# Designing a minibinder for the UPF0260 protein DFR28_101647

The target is the UPF0260 protein DFR28_101647, from Gammaproteobacteria.

Target sequence: MNNSTPYWETKSLFEMSLQEWESLCDGCAKCCLSQLQDDETEQLVFTDVACDLLDDNTCRCTDYENRSVRVPRCVTMTPDNVHEAAEFAPPSCAYRLVLQGQPLADWHHLVSGSVATVHERGKSVRHRVRFEREVDEDSLQDYIVEWPAEAS

Starting binder sequence: NEAELELEMPFETASRVRMHALKLIRSVDVEKSPDDEEEAKKAIRERYGDRIKEFGLNDKEVRVFLMNAHVYMKVALMFKSHGGKLRLRR

The two are predicted to dock like this:
Amino acid sequence: MNNSTPYWETKSLFEMSLQEWESLCDGCAKCCLSQLQDDETEQLVFTDVACDLLDDNTCRCTDYENRSVRVPRCVTMTPDNVHEAAEFAPPSCAYRLVLQGQPLADWHHLVSGSVATVHERGKSVRHRVRFEREVDEDSLQDYIVEWPAEAS
Amino acid sequence: NEAELELEMPFETASRVRMHALKLIRSVDVEKSPDDEEEAKKAIRERYGDRIKEFGLNDKEVRVFLMNAHVYMKVALMFKSHGGKLRLRR
Repeated sequence: MNNSTPYWETKSLFEMSLQEWESLCDGCAKCCLSQLQDDETEQLVFTDVACDLLDDNTCRCTDYENRSVRVPRCVTMTPDNVHEAAEFAPPSCAYRLVLQGQPLADWHHLVSGSVATVHERGKSVRHRVRFEREVDEDSLQDYIVEWPAEAS
Repeated sequence: NEAELELEMPFETASRVRMHALKLIRSVDVEKSPDDEEEAKKAIRERYGDRIKEFGLNDKEVRVFLMNAHVYMKVALMFKSHGGKLRLRR
């Protein structure tokens, strides 16, 4: 008997195995971008300035094992922090969508069957960033960009 | 929309257009801007059109320019209104 209901529609994030959890990441790499927050309104904006550890071709961290030690501001989505951490993720982030009871995007590799669609559809940061080593931290407001809305 | 149009440009082209928009906004005394994005872009085009033409942008580049000018104008007004309190979050 074929059970066609996907795990991300039937399990809570806390019920997922590590493999299931890690498979939810869409590989967009927007979580590796510097973000700025307005002190008064708490509104968040993204930049096009990426963590120095990001490989902007693969959209993967080049030192995943040590990322939190080498980059103290790195926030890894875990079951323990996901409710807070998802608020700093883009609207299209799979962890955010699952928390909201929303479907994964049609370009997500678990839906499309291909890890390439996130890049082919222009939903990742691939080749669209500069790196922290190139930018003075006090100048980050000069690198604010509007990334396209993913949910619509 | 203009964010998607920007992504269709080569990154170097998009970056240069964005830099021109930043240069314009830094050179002017920003006092207020309409909250509505389309009205804000229209006001920028009307007020600074001659200076915008000096950058030699094609029609698509002007649209991306105006989107970015609007973004940087909002940032400039934020600094003016409450002391420039954008904090690095990530």

All structures and binding effects described here are model predictions, not experimental findings.

## The binder's strand and first helix

Would you regret ordering the binder with proline 10 to valine, in a loop, and leucine 86 to valine, in its strand?

Result: Probably; predicted binding gets much worse, and the starting design remains the current lead. Binder Pro10 only grazes target Arg128, while Leu86 rests against target Leu36 and Asp38. The variant has no reliable placement on the target. Valine may be too short at 86, or the loop may need proline's rigidity.

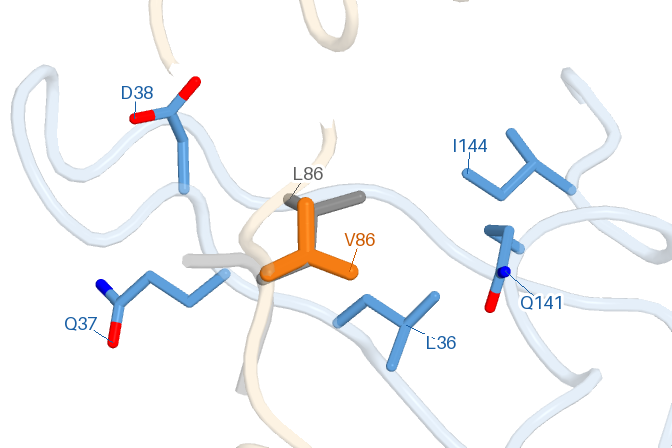
Leucine 86 to valine near target Leu36, Gln37 and Asp38, with the old side chain gray, the new one orange and target residues blue. Here and below, any dashes link polar atoms that lie close in one sampled model; the discussion ignores those that don't recur across predictions.

Suppose alanine 3 to glycine and leucine 7 to glutamate were introduced into the first helix. What would happen to binding?

Result: It would probably weaken sharply, so neither mutation is kept. Binder Ala3 brushes target Pro148, Leu7 lies against target Arg128, and the variant cannot be positioned with confidence. Glutamate might seem a natural partner for arginine, but it gives up leucine's nonpolar surface. Glycine may also loosen the helix.

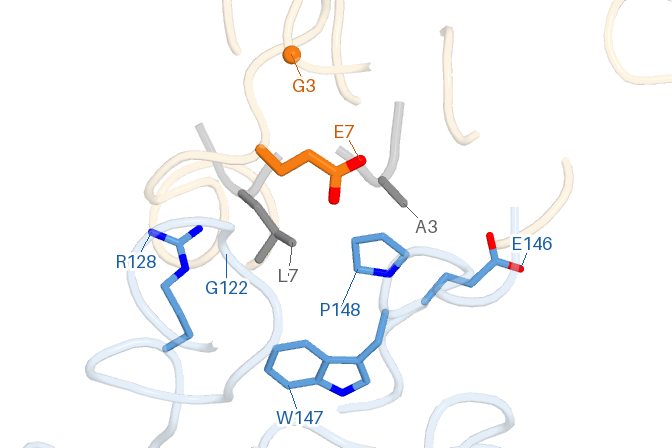
Leucine 7 to glutamate and alanine 3 to glycine, overlaid on the earlier pose near target Gly122, Arg128 and Pro148.

## Around the second helix

What is the effect of arginine 18 to glycine on binding?

Result: Negative, and strongly so in the prediction; the current lead stands. Binder Arg18 forms a salt bridge with target Asp48 and leans on Val145, although it sits near the like-charged Arg130. With glycine, no dependable pose emerges. The lost bridge and packing likely outweigh any relief from repulsion.

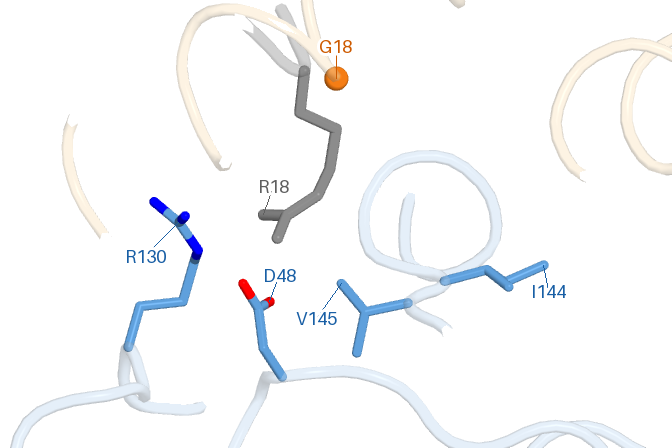
Arginine 18 to glycine, overlaid on the earlier pose near target Asp48, Arg130 and Val145.

Would you regret ordering alanine 14 to proline, together with phenylalanine 79 to tyrosine in the fourth helix?

Result: Probably; modelled binding falls steeply, and the pair is dropped. Binder Ala14 hardly reaches target Arg128, and Phe79 has no lasting target contact, so contacts do not explain the variant's uncertain placement. Proline, which breaks a helix's backbone hydrogen bonding, is a plausible but untested cause.

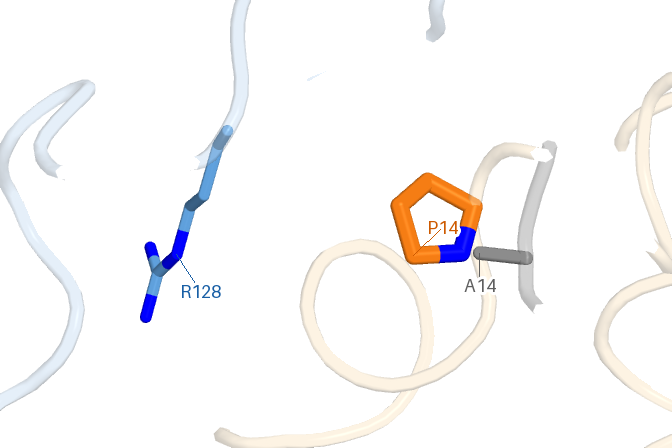
Alanine 14 to proline beside target Arg128.

Suppose serine 15 to valine were combined with arginine 90 to threonine at the binder's C-terminus. How would binding respond?

Result: It would probably weaken greatly, leaving the current lead in place. Binder Ser15 hydrogen-bonds to target Arg130, which valine's side chain cannot do. Binder Arg90 hydrogen-bonds to the backbones of target Cys31 and Gln35 and rests on Gln35. The variant finds no convincing pose, and either mutation could be responsible.

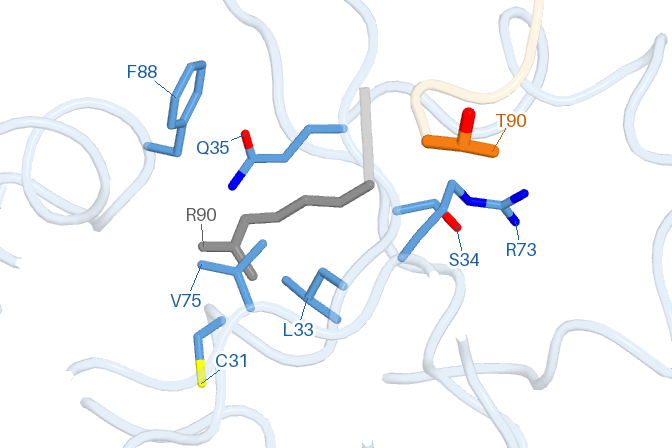
Arginine 90 to threonine, overlaid on the earlier pose near target Cys31, Gln35 and Arg73.

How does phenylalanine 11 to glutamine affect binding?

Result: Negative, by a wide predicted margin, so Phe11 stays. This binder ring lies across target Arg128, Val129 and Arg130, and with glutamine the complex becomes uncertain. Arginines offer long hydrocarbon stems and flat charged tips, both good partners for an aromatic ring. A flexible amide is probably a poor substitute.

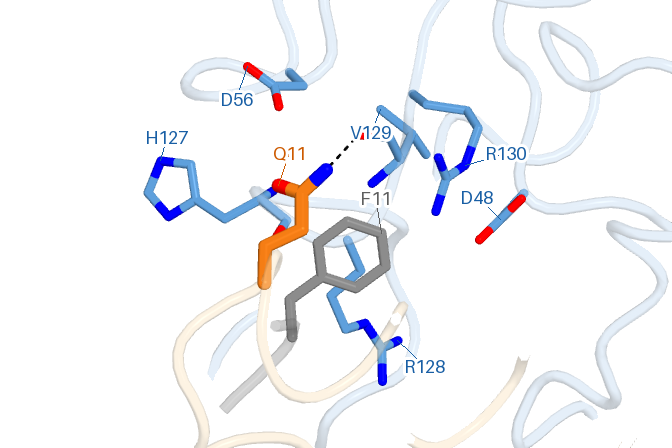
Phenylalanine 11 to glutamine near target Arg128, Val129 and Arg130.

## The loops flanking the strand, and the Asp48 site

Would you regret ordering glycine 84 to methionine and arginine 89 to phenylalanine, on either side of the binder's strand?

Result: No, predicted binding improves, and this variant becomes the current lead. Binder Gly84 has no stable target contact, whereas Met84 reaches target Leu36. Binder Arg89 touches target Gln35, Gln37, Leu44 and Phe88, with a backbone hydrogen bond to Gln35; Phe89 keeps only the Phe88 contact.

Elsewhere, binder Val75 meets target Ile144 and binder His82 meets target Glu40. Binder Lys85 loses its backbone-to-backbone bond with target Asp39, and Arg90 stops resting on target Gln35. Better matching of nonpolar surfaces may explain the gain, though neither mutation can be credited alone.

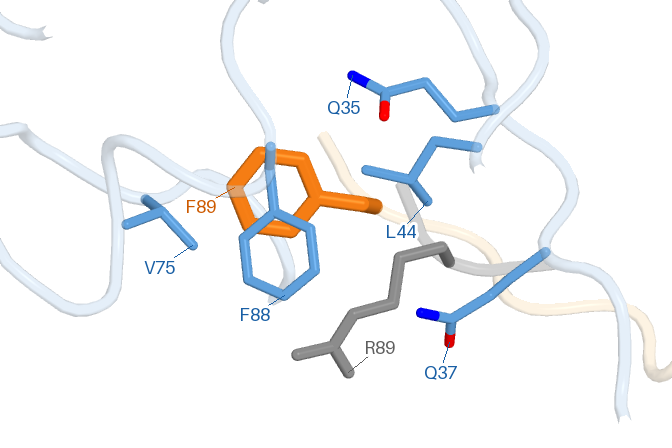
Arginine 89 to phenylalanine near target Gln35, Gln37, Leu44 and Phe88.

Suppose the current lead received leucine 7 to glutamate and arginine 18 to asparagine. What would happen to binding?

Result: It would likely become far weaker, so both are discarded. Binder Leu7 now nestles against target Gly122, Arg128 and Pro148, while Arg18 still pairs with target Asp48. The variant lacks a trustworthy pose. Asparagine, like glycine, has neither arginine's charge nor its reach, but Glu7 may share the blame.

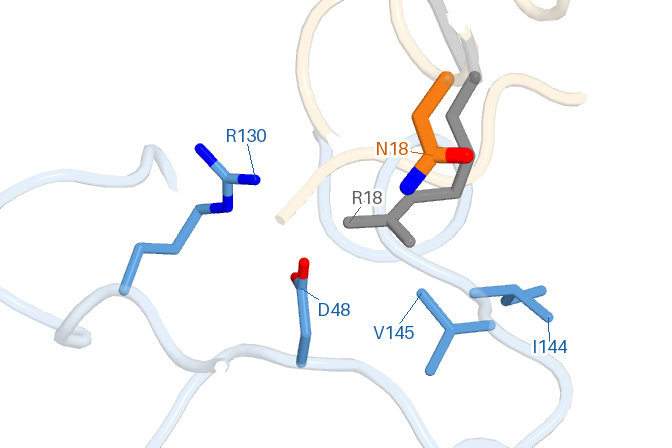
Arginine 18 to asparagine, overlaid on the earlier pose near target Asp48, Arg130 and Val145.

What does arginine 90 to phenylalanine do to binding?

Result: Negative, with a large computed loss; Arg90 is retained. In the current lead, binder Arg90 hydrogen-bonds to target Ser34 and forms a salt bridge with Glu132, despite the nearby positive Arg73. Phe90 merely sits against target Cys31. This position seems to favor a long polar side chain, which would also fit the earlier threonine variant.

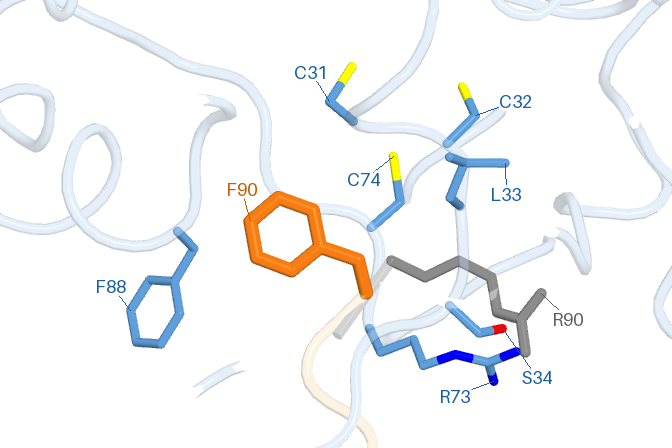
Arginine 90 to phenylalanine near target Cys31, Ser34 and Arg73.

Would you regret ordering glycine 83 to histidine, in the loop before the strand?

Result: Probably; binding is predicted to be much poorer, so the current lead is unchanged. Binder Gly83 only skims target Asp39, and the histidine variant cannot be placed reliably. So faint a contact explains little. Glycine may permit a turn out of the fourth helix that other residues find difficult.

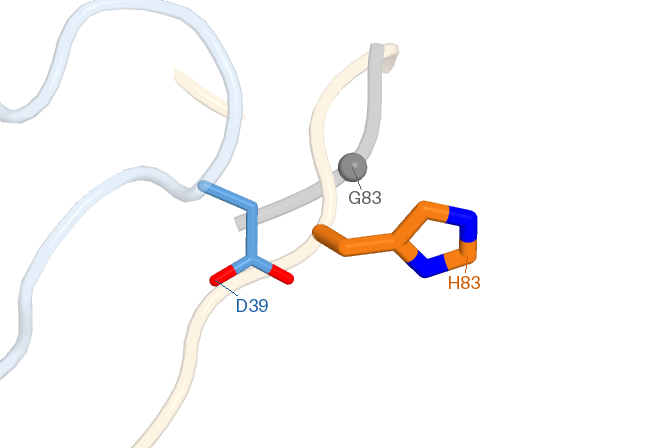
Glycine 83 to histidine beside target Asp39.

Suppose proline 10 to serine and lysine 85 to histidine were made in the binder's loops. How would binding change?

Result: It would probably drop a long way, and neither is carried forward. Binder Pro10 scarcely meets target Arg128, while Lys85 hydrogen-bonds through its backbone to target Gln37 and Asp39. No clear pose survives. Histidine could make the same backbone bonds, so the cause may lie in loop shape or in lost positive charge near acidic target residues.

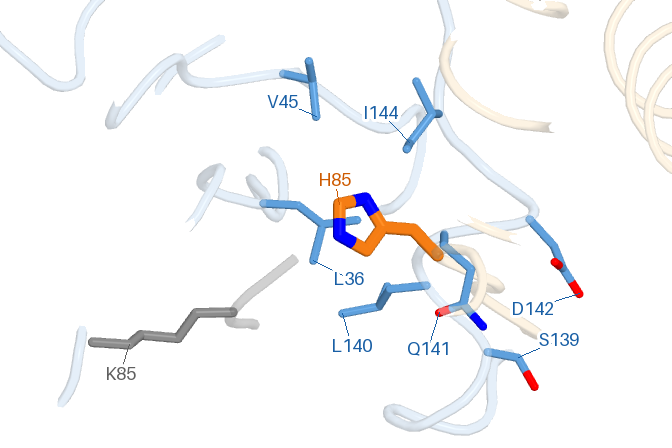
Lysine 85 to histidine, overlaid on the earlier pose, with target Leu36, Gln141, Asp142 and Ile144.

## The Arg128 to Arg130 patch

What is the effect of phenylalanine 11 to isoleucine?

Result: Negative, heavily so in the model, and the current lead holds. Binder Phe11 still covers target Arg128, Val129 and Arg130, whereas isoleucine leaves the binding position unresolved. Taken with the glutamine variant, this suggests that being hydrophobic is not enough: the patch appears to prefer a broad, flat ring.

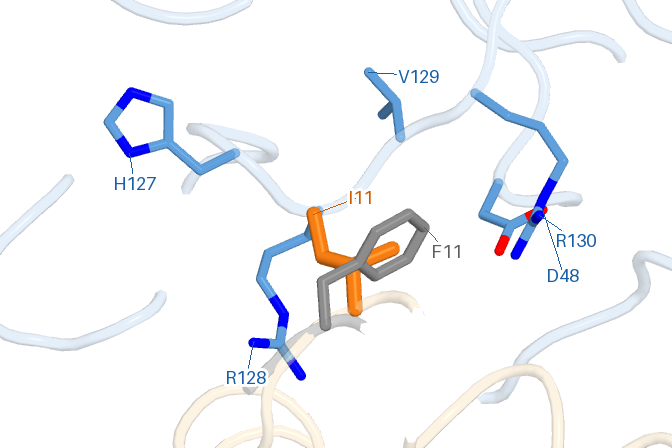
Phenylalanine 11 to isoleucine, overlaid on the earlier pose near target Arg128, Val129 and Arg130.

## Along the fourth helix

Would you regret ordering histidine 82 to arginine with glycine 83 to lysine?

Result: Probably; expected binding is far worse, and both are set aside. Binder His82 hydrogen-bonds to target Asp38 and rests on Glu40, with Gly83 just touching target Asp39. Positive charges look attractive beside this acidic stretch, yet the variant has no credible pose. Losing histidine's fit or glycine's flexibility could outweigh that attraction.

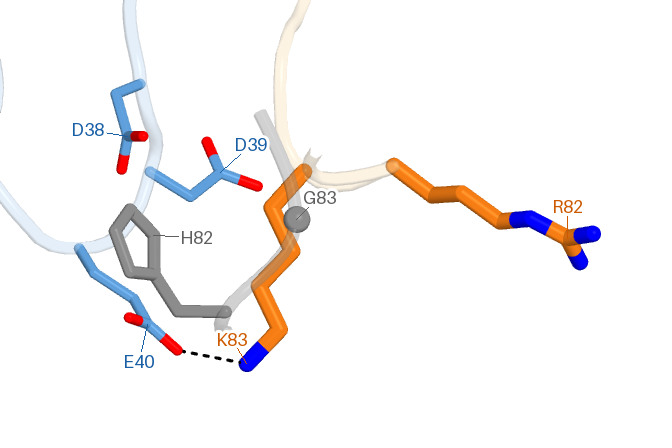
Histidine 82 to arginine and glycine 83 to lysine near target Asp38, Asp39 and Glu40.

Suppose histidine 82 to lysine and phenylalanine 89 to isoleucine were introduced. What would happen to binding?

Result: It would likely weaken considerably, so the current lead stays. Binder Lys82 lacks histidine's bond to target Asp38 and only brushes Glu40, and binder Arg87 stops resting on target Gln37. Yet Ile89 keeps the target Phe88 contact and adds Gln35, Gln37 and Leu44, including a backbone bond to Gln35. The loss at 82 may dominate, though this pair cannot establish that.

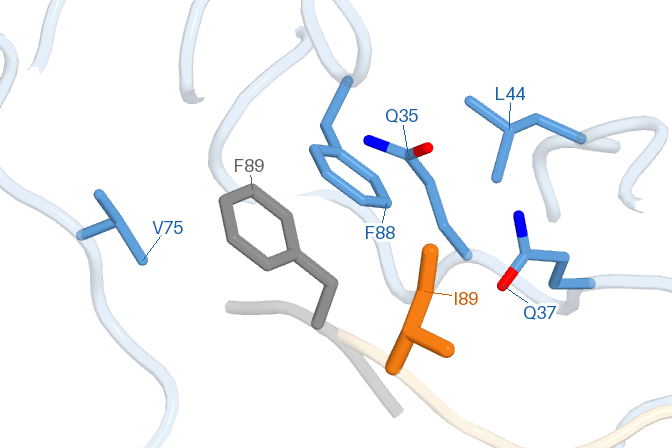
Phenylalanine 89 to isoleucine near target Gln35, Gln37, Leu44 and Phe88.

How does valine 71 to phenylalanine affect binding?

Result: Positive in the prediction, and this variant becomes the current lead. Binder Val71 touches only target Glu146, while Phe71 spreads over Ile144, Val145 and Glu146. Covering this partly hydrophobic stretch plausibly drives the gain.

The pose also shifts. Binder Arg18 and Arg26 gain hydrogen bonds to the backbones of target Asp142 and Gln141, respectively, and binder Lys74 forms a salt bridge with target Glu146. Binder Glu6 and Met9 lose their backbone bonds to target Arg128, and Tyr72 loses its bond to the backbone of target Asp142.

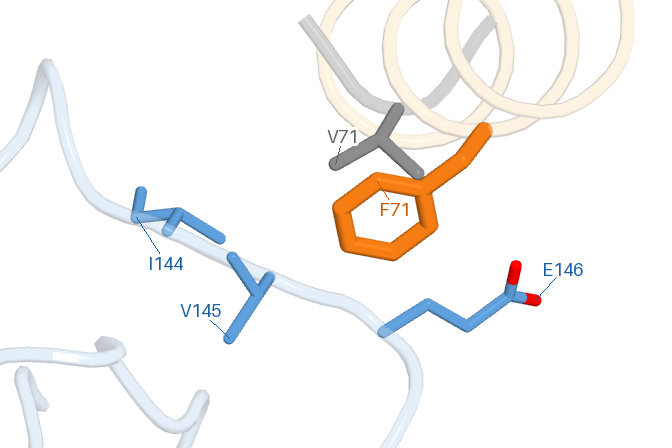
Valine 71 to phenylalanine against target Ile144, Val145 and Glu146.

## What this target wants from a binder

The best design carries valine 71 to phenylalanine, glycine 84 to methionine and arginine 89 to phenylalanine. It is predicted to bind far better than the starting design, with a confidently modelled interface.

Final binder sequence: NEAELELEMPFETASRVRMHALKLIRSVDVEKSPDDEEEAKKAIRERYGDRIKEFGLNDKEVRVFLMNAHFYMKVALMFKSHGMKLRLFR

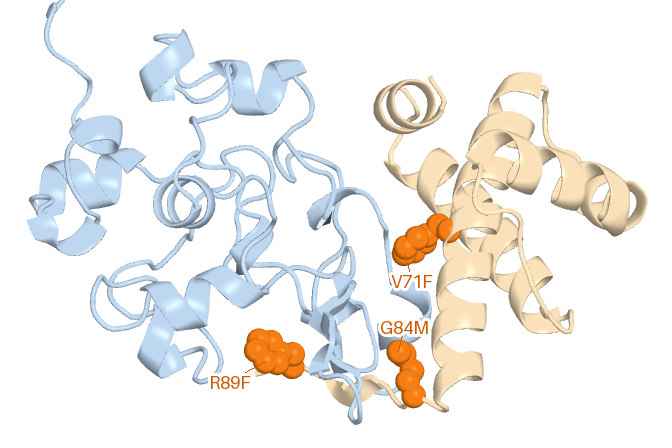
The final complex, with the target pale blue, the binder pale orange and side chains that differ from the start as orange spheres.

The predictions favor aromatic rings at binder position 11, over target Arg128 to Arg130, and at 71, over target Ile144 to Glu146. They also favor Met84 and Phe89 as a pair. In the final pose, Met84 rests on target Asp38, and Phe89 contacts target Gln35, Gln37, Leu44 and Phe88. The binder's backbone at 85, 87 and 89 pairs with target Asp39, Gln37 and Gln35.

Long, positive side chains are favored at binder 18, facing target Asp48, and at 90, which finishes beside target Arg73 and Val75. Binder Arg26, Lys74 and Arg87 form further salt bridges with target Asp142, Glu146 and Asp39, although none is tested by mutation.

The predictions argue against removing the ring at 11, the arginines at 18 and 90, or the glycine at 83. With less certainty, because they change only in pairs, they favor keeping Leu7, Pro10, Ser15, His82, Lys85 and Leu86, and avoiding proline or glycine within helices. An opposite charge nearby is not reason enough to give up a side chain that already fits.